# Fitting a minibinder to a Campylobacter hydrolase

An arginine sits on a surface helix of this carbon-nitrogen hydrolase family protein from Campylobacter, placing a positive charge between a pair of tyrosines and a loop of mostly nonpolar residues. That patch and a nearby methionine-bearing stretch formed the site for an 89-residue minibinder. Every complex described here was predicted, and every effect on binding was computed from those models rather than measured.

Target sequence: MSKIAALQFPTLALSESRLDYYLKASKDNGANLVVLGEYVINSFFTELLHMPKNMIKEQSEAKKESLIKLAKKYELEIIAPYVSVEAKSYKKLCLKVTPNGVKSYEQQILMPYEHWNEEKFFSNKTPSELKIFTFNYEKLKCALLFGFETHFDIFWQQIMAKKIDLVIVPSACTFESKQRWEELLKTRAFLNSTSILRVNRIGKTKDEWNFYGDTLFINAFGEIESKLGSEEEMLIIEPKKSDEARKLWGFDKILKNF

Starting binder: MIYEAIKELLEEQAEKYEEKGNYKAAFDFEDVLGDMIGFGYFRKKLMKAESEEELKKVLKELSKYSGGNEEYFKDKFDKALERYEERKK

Predicted complex (target, then binder):
Amino acid sequence: MSKIAALQFPTLALSESRLDYYLKASKDNGANLVVLGEYVINSFFTELLHMPKNMIKEQSEAKKESLIKLAKKYELEIIAPYVSVEAKSYKKLCLKVTPNGVKSYEQQILMPYEHWNEEKFFSNKTPSELKIFTFNYEKLKCALLFGFETHFDIFWQQIMAKKIDLVIVPSACTFESKQRWEELLKTRAFLNSTSILRVNRIGKTKDEWNFYGDTLFINAFGEIESKLGSEEEMLIIEPKKSDEARKLWGFDKILKNF
Amino acid sequence: MIYEAIKELLEEQAEKYEEKGNYKAAFDFEDVLGDMIGFGYFRKKLMKAESEEELKKVLKELSKYSGGNEEYFKDKFDKALERYEERKK
Repeated sequence: MSKIAALQFPTLALSESRLDYYLKASKDNGANLVVLGEYVINSFFTELLHMPKNMIKEQSEAKKESLIKLAKKYELEIIAPYVSVEAKSYKKLCLKVTPNGVKSYEQQILMPYEHWNEEKFFSNKTPSELKIFTFNYEKLKCALLFGFETHFDIFWQQIMAKKIDLVIVPSACTFESKQRWEELLKTRAFLNSTSILRVNRIGKTKDEWNFYGDTLFINAFGEIESKLGSEEEMLIIEPKKSDEARKLWGFDKILKNF
Repeated sequence: MIYEAIKELLEEQAEKYEEKGNYKAAFDFEDVLGDMIGFGYFRKKLMKAESEEELKKVLKELSKYSGGNEEYFKDKFDKALERYEERKK
């Protein structure tokens, strides 16, 4: 039984108490993997722009230490988006923290829009060849995509080719985009015969950005099986291997004829 | 002095709500406390504060960086200050 917990949070303070409580609850419910949304460990990047660098460093280091400690305490794997403080810049990462170590994934395509310009804050480099990040969780083949990256077909082509069972999408989705995101992810799941867990943050920034939650799990047939509202909450999912959906529709086999 | 008293009152409030089973409210007080202690720049400024007015200014500035709980941050601090004033009597 491959249970996964999604934790829908606002940006966490330095105190470990809130995270500790929900990680215990996740473990008690049988989950061995826990997923956080974007900008839960760190403040939203527009807030970071006005934050002294040494405060950002304190935030990042304290939270990473907490993740390592808690992953060991509960014998959990934790997927947590994370801002890495570099000598002269910042990188937008996602950590996979286990009792045995930490692996990091660097976001490959940053949001470049004038109103949401992550490229002006983060120094992430888009590689010459975009590659989907994959890992195994129990018997499931998993992929990791940052929210914005879900818009790009190149990642989904690889997801289908690699027969991914579950795509994990940490995100920070705002305002009137709820329906658009649900429609996008349902379609992506169906067309690529993969389930999707999208974990969003909640809360408001000073700039009036409102992150609405709507954390959701979509099966490999493109159907929403469960979702959260707008509050701080845990979602337990039990994803299945995507073999049945892949066999039924066979999109990957049909595509190979061309 | 005033910093230590406010710290103690925030701890008291967190314990009170935890005992009532209101874990989310308890976490909100612990969040304020954690950021007061954990951000070195602000902790130093809070420890130097000699008046309630100075403390409020520093905490207002700190609350801008406390993420999505800014409104609760201000509310929880104001409640601690209110209890501090009551105890001075």

In the starting model, the binder's second helix lay along the target's Ala13, Ser17, Arg18 and Tyr21, while the binder's Phe39, Phe42 and Tyr65 gathered around the target's Met55. Each mutant was built on the running best and compared with it.

## E30Y and D31L

The binder's Glu30 hydrogen-bonded to the target's Ser17, and Asp31 packed against the target's Ala13 while forming a salt bridge with Arg18. It would seem that E30Y with D31L left predicted affinity far lower, and the pair was dropped.

No reliable pose emerged. Leucine is about the size of aspartate but cannot pair with arginine, which may explain the loss, although the bulky tyrosine could have contributed.

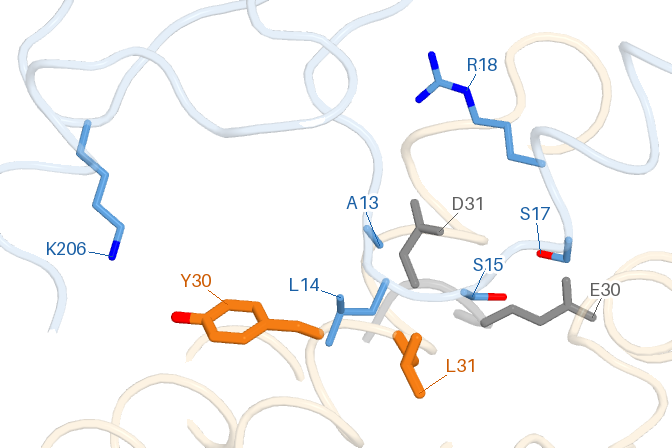
D31L and E30Y near the target's Ala13, Ser17 and Arg18, with old side chains in gray, new ones in orange and target residues in blue. These views use one predicted model apiece and draw its polar contacts as dashes; a bond that most other predictions lack is treated as absent in the text.

## F27P, E30L, D31E and F39A

Besides changing the same acidic pair, this mutant replaced Phe27, which rested on the target's Ser17, Arg18 and Tyr21, and Phe39, which lay against its Leu14, Met55, Glu58 and Gln59. It was predicted to bind much less strongly than the running best and was discarded.

The model could not place it with confidence. Proline disrupts helices, alanine leaves most of a phenylalanine's space empty, and glutamate holds its charge farther out than aspartate. Any of these could have mattered.

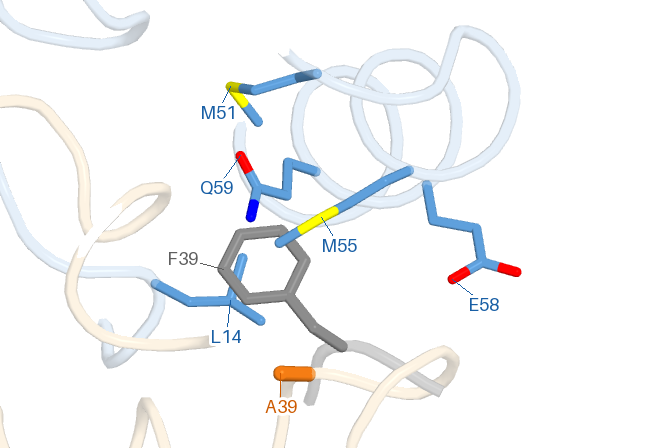
F39A beside the target's Leu14, Met55, Glu58 and Gln59.

## K64S and Y72R

The binder's Lys64 grazed the target's Lys206, and Tyr72 had no consistent contact. The computed effect of K64S and Y72R on binding was positive, making this the running best.

Ser64 lightly touched the target's Glu47 and Lys206. The backbones of the binder's Tyr65 and Gly67 gained hydrogen bonds to the target's Ser43 and Glu47, respectively, while Lys24 and Glu70 lost packing. Removing a lysine from beside another may have let this region settle closer. Arg72, however, landed near the like-charged target Arg18, so its contribution was unclear.

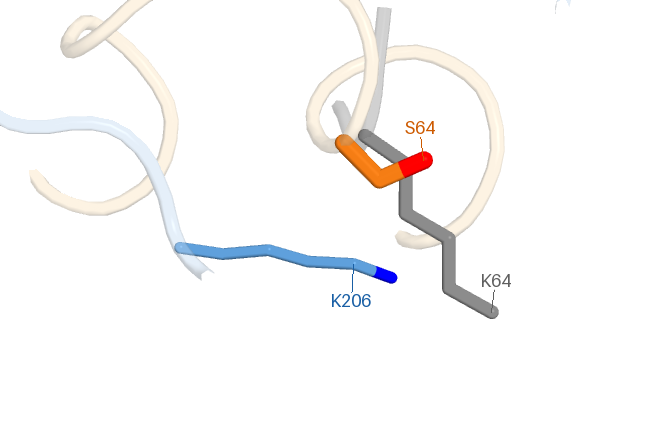
K64S next to the target's Lys206.

## D31H and E70W

Here histidine replaced Asp31, a partner of the target's Arg18, and tryptophan replaced Glu70, which now only brushed the target's Lys206. The variant lost a great deal of predicted affinity and was set aside.

His31 still packed on the target's Ala13, but the salt bridge was gone, and Trp70 found no lasting partner. The binder's Tyr41 gained packing on the target's Pro52. The missing charge pair was the likeliest cause, since a mostly neutral histidine is a poor substitute for a carboxylate.

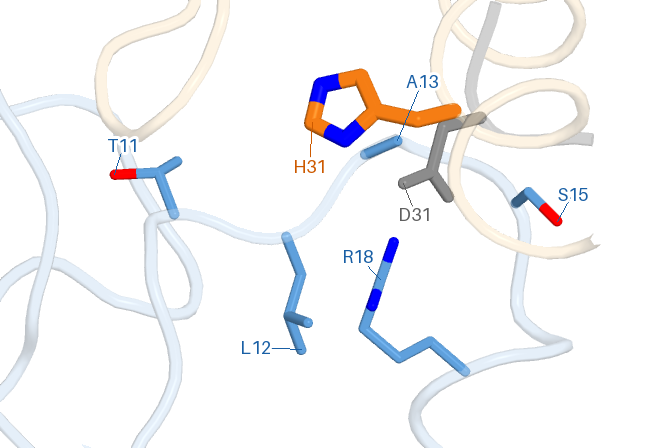
D31H among the target's Leu12, Ala13, Ser15 and Arg18.

## F27Y, E30H, D35W and F39W

These substitutions put new rings at Phe27, Glu30 and Phe39, all interface residues, and at Asp35, which packed on the target's Ala13 and hydrogen-bonded to the backbone of its Leu14. Modelled affinity ended up far lower, so none was kept.

No dependable complex was found. Every side chain had grown, so crowding was plausible, and tryptophan could not accept a backbone hydrogen bond as aspartate does.

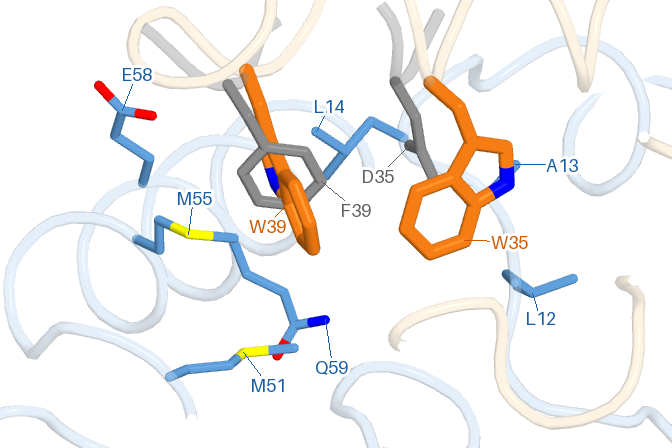
F39W and D35W near the target's Ala13, Leu14 and Met55.

## D28S and D31F

The binder's Asp28 and Asp31, a helical turn apart, each formed a salt bridge with the target's Arg18. The mutant carrying D28S and D31F was expected to bind far more weakly than the running best, which stayed in place.

Its position on the target was uncertain. Neither serine nor phenylalanine is charged, so the arginine had presumably lost the acidic patch that held it.

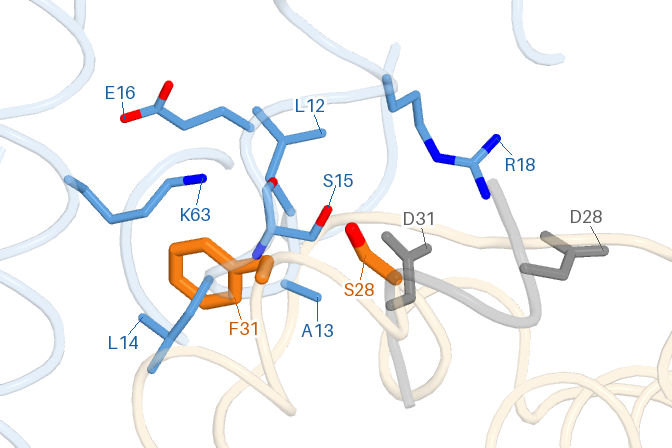
D31F and D28S near the target's Ala13 and Arg18, with the variant laid onto the earlier design's pose.

## F27N and D35W

This mutant changed Phe27, on the target's Ser17, Arg18 and Tyr21, along with Asp35, bonded to the target's Leu14 backbone. The predicted effect was strongly negative, and both original residues stayed.

Asn27 packed on the target's Arg18 and hydrogen-bonded to Ser17, while the binder's Glu30 lost its own bond to that serine. Trp35 spread over the target's Thr11, Leu12 and Ala13 without the backbone bond, and the binder's Tyr41 and Tyr65 picked up packing around the target's Pro52. The added surface apparently did not make up for the displaced polar contacts.

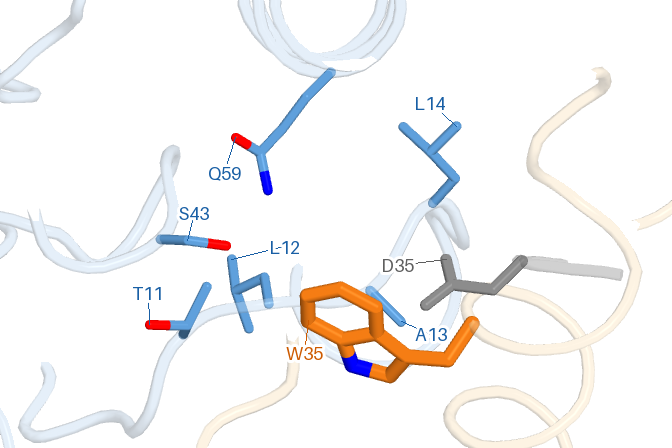
D35W against the target's Thr11, Leu12, Ala13 and Leu14.

## G38N and N69K

The binder's Gly38 just reached the target's Leu14 and Glu58, and Asn69 hydrogen-bonded to the backbone of the target's Thr11. The G38N and N69K variant lost predicted affinity and was not carried forward.

Asn38 packed on Leu14, but Lys69 only skimmed the target loop from Thr11 to Ala13. A long, flexible lysine may have been a poor replacement for a short amide bonded to that backbone.

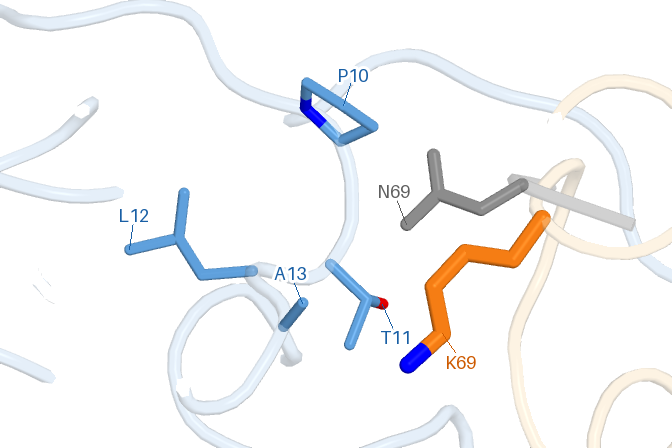
N69K beside the target's Pro10, Thr11, Leu12 and Ala13.

## D31N and Y65E

Asp31 paired with the target's Arg18. Tyr65 packed on the target's His50, Met51 and Met55, with hydrogen bonds to Ser43 and the His50 backbone. D31N with Y65E appeared to leave computed affinity far lower, and both were rejected.

The prediction gave no trustworthy pose. Asparagine keeps aspartate's shape without its charge, while glutamate puts a charge where a ring had covered methionines. Either could have undone the interface.

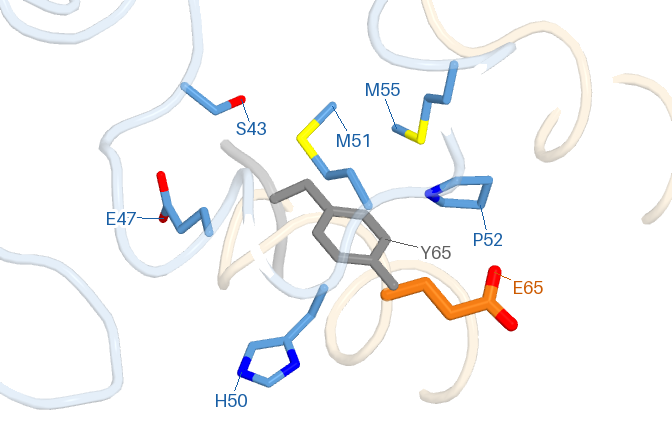
Y65E near the target's His50, Met51 and Met55, with the variant laid onto the earlier design's pose.

## Y23M and G34H

The binder's Tyr23 leaned on the target's Tyr21, and Gly34 made glancing contact with its Leu14 and Ser15. This mutant was predicted to bind about as strongly as the running best and did not replace it.

Met23 kept the packing on Tyr21, and His34 rested on Ser15. A flexible nonpolar chain seemed able to stand in for the ring at position 23.

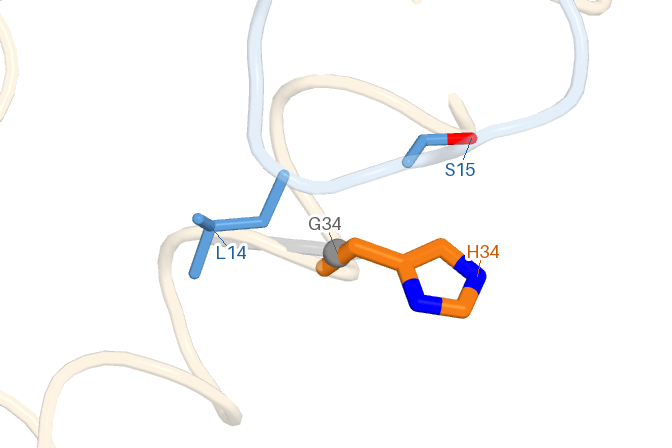
G34H next to the target's Leu14 and Ser15.

## A25I, E30K, E52L and G67S

The binder's Ala25 and Glu52 had no regular target contacts. Glu30 bonded to the target's Ser17, and the Gly67 backbone to its Glu47 and Arg201. The modelled effect of these substitutions was roughly neutral, and they were left behind.

Ile25 and Leu52 stayed clear of the target, Ser67 hydrogen-bonded to Glu47, and Lys30 merely brushed Ser15 and Ser17. Tolerance of a charge reversal suggested that Glu30's hydrogen bond was dispensable.

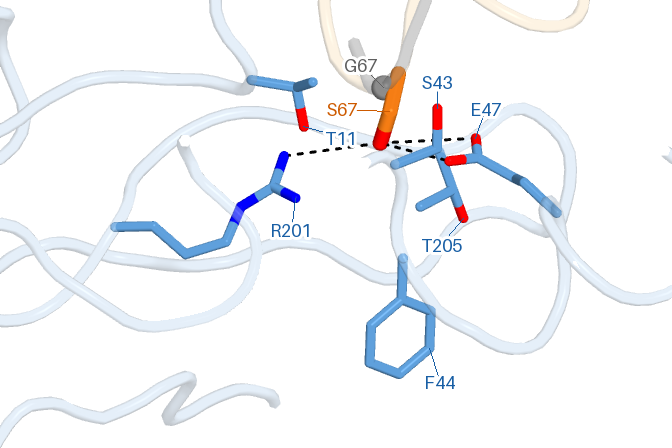
G67S near the target's Ser43, Glu47 and Arg201.

## K24L, G40S, K74N and F77V

The binder's Lys24 lightly touched the target's Arg18, Tyr22 and Glu232, and the Gly40 backbone bonded to its Glu58. Lys74 and Phe77 made no sustained contact. The variant gained predicted affinity and became the running best.

Ser40 kept the backbone bond to Glu58 and added one from its hydroxyl, though the binder's Phe39 stopped packing on that glutamate. Leu24 grazed the same neighbours as the lysine, and Asn74 and Val77 remained out of contact. The new bond may have helped, as may removing a positive charge near the target's Arg18.

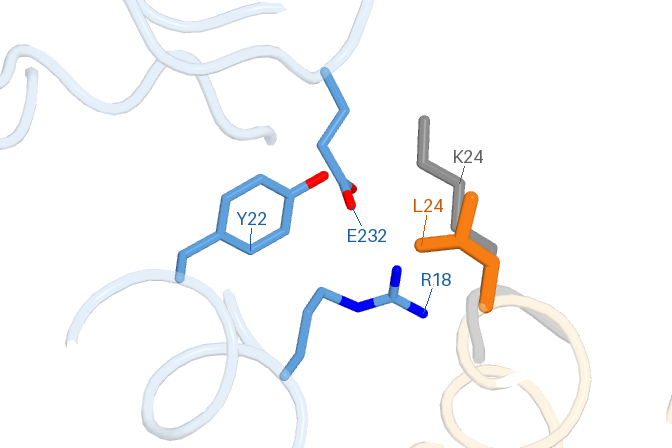
K24L beside the target's Arg18, Tyr22 and Glu232.

## K44E and S66A

The binder's Lys44 had no stable target contact, and Ser66 only skimmed the target's Thr11 and Glu47. K44E and S66A seemed to leave predicted affinity about where it was, so neither was adopted.

Glu44 found no partner, Ala66 still brushed Thr11, and the binder's Gly67 lost its backbone bond to the target's Arg201. Both substituted positions were probably too peripheral to matter much.

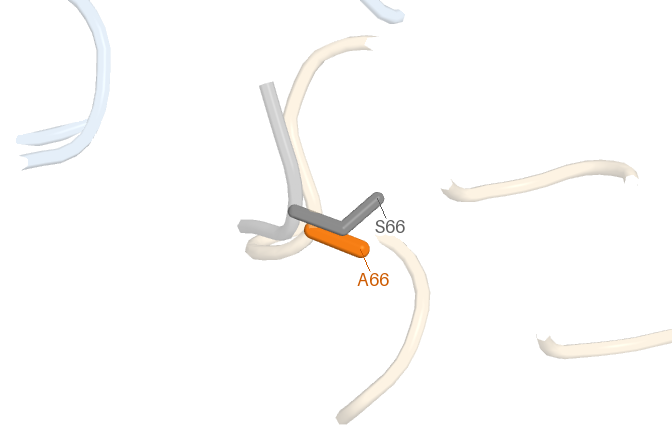
S66A, with no target residue close enough to be drawn.

## F27A and G67V

Phe27 still covered the target's Ser17, Arg18 and Tyr21, and the Gly67 backbone still bonded to its Glu47. With F27A and G67V, the binder was predicted to bind more strongly than the running best, and both were kept.

Ala27 retained the packing on Ser17 and Arg18, and the binder's Glu30 now packed on Ser17 too. Val67 settled against the target's Ala13. The binder's Gly68 formed a backbone-to-backbone bond with the target's Thr11, while Asn69 lost its bond there and Tyr65 left the target's Met55. Alanine, which favors helices, may have allowed a closer approach, and valine offered a nonpolar surface to Ala13, but their effects could not be separated.

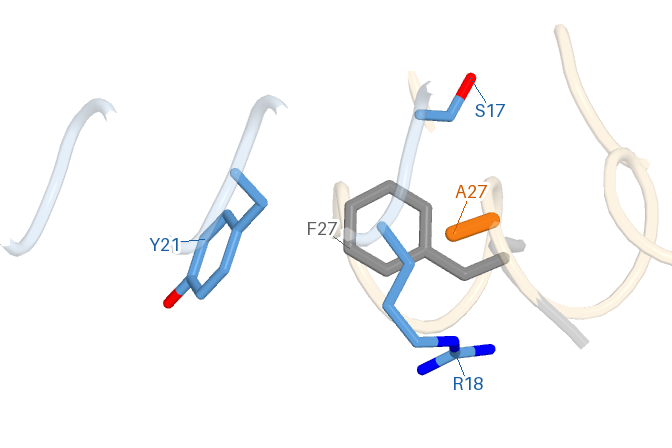
F27A facing the target's Ser17, Arg18 and Tyr21.

## What this target wants

The best design overall carried K24L, F27A, G40S, K64S, G67V, Y72R, K74N and F77V. Its modelled interface was confident, and its predicted binding far better than at the start.

Final binder: MIYEAIKELLEEQAEKYEEKGNYLAAADFEDVLGDMIGFSYFRKKLMKAESEEELKKVLKELSSYSVGNEERFNDKVDKALERYEERKK

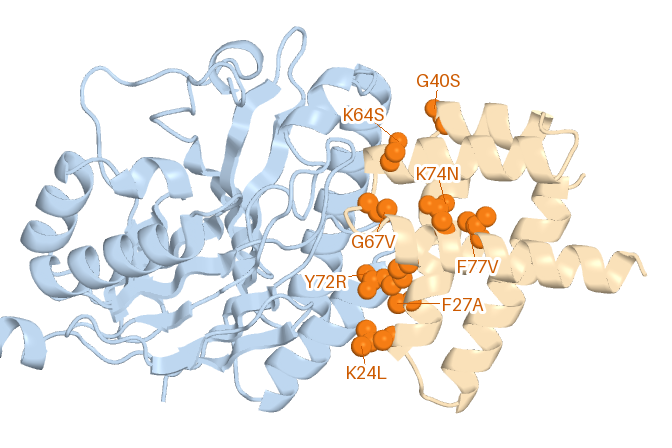
The final complex, with the target in pale blue, the binder in pale orange and side chains that differ from the start as orange spheres.

The predictions favor aspartates at binder positions 28 and 31 facing the target's Arg18, and another at 35 bonding to its Leu14 backbone. Every mutant that replaced Asp31 or Asp35 fared far worse, though each carried other substitutions too.

They also favor nonpolar cover on the target's hydrophobic patches. In the final model, the binder's Phe39 and Phe42 lay on Met55, Tyr65 on His50 and Met51, Val67 on Ala13, and Tyr23 and Leu24 on the target's tyrosines. Small side chains suited other positions: alanine at 27, serine at 40 bonding to the target's Asn54 and Glu58, and serine at 64 beside its Lys206. The binder's Arg72 ended up paired with the target's Glu232, although it remained close to Arg18.

The changes to avoid, by these predictions, are those that strip the acids from around the target's Arg18, put a bulky ring at binder position 35, break the second helix, or trade Phe39 or Tyr65 for something small or charged.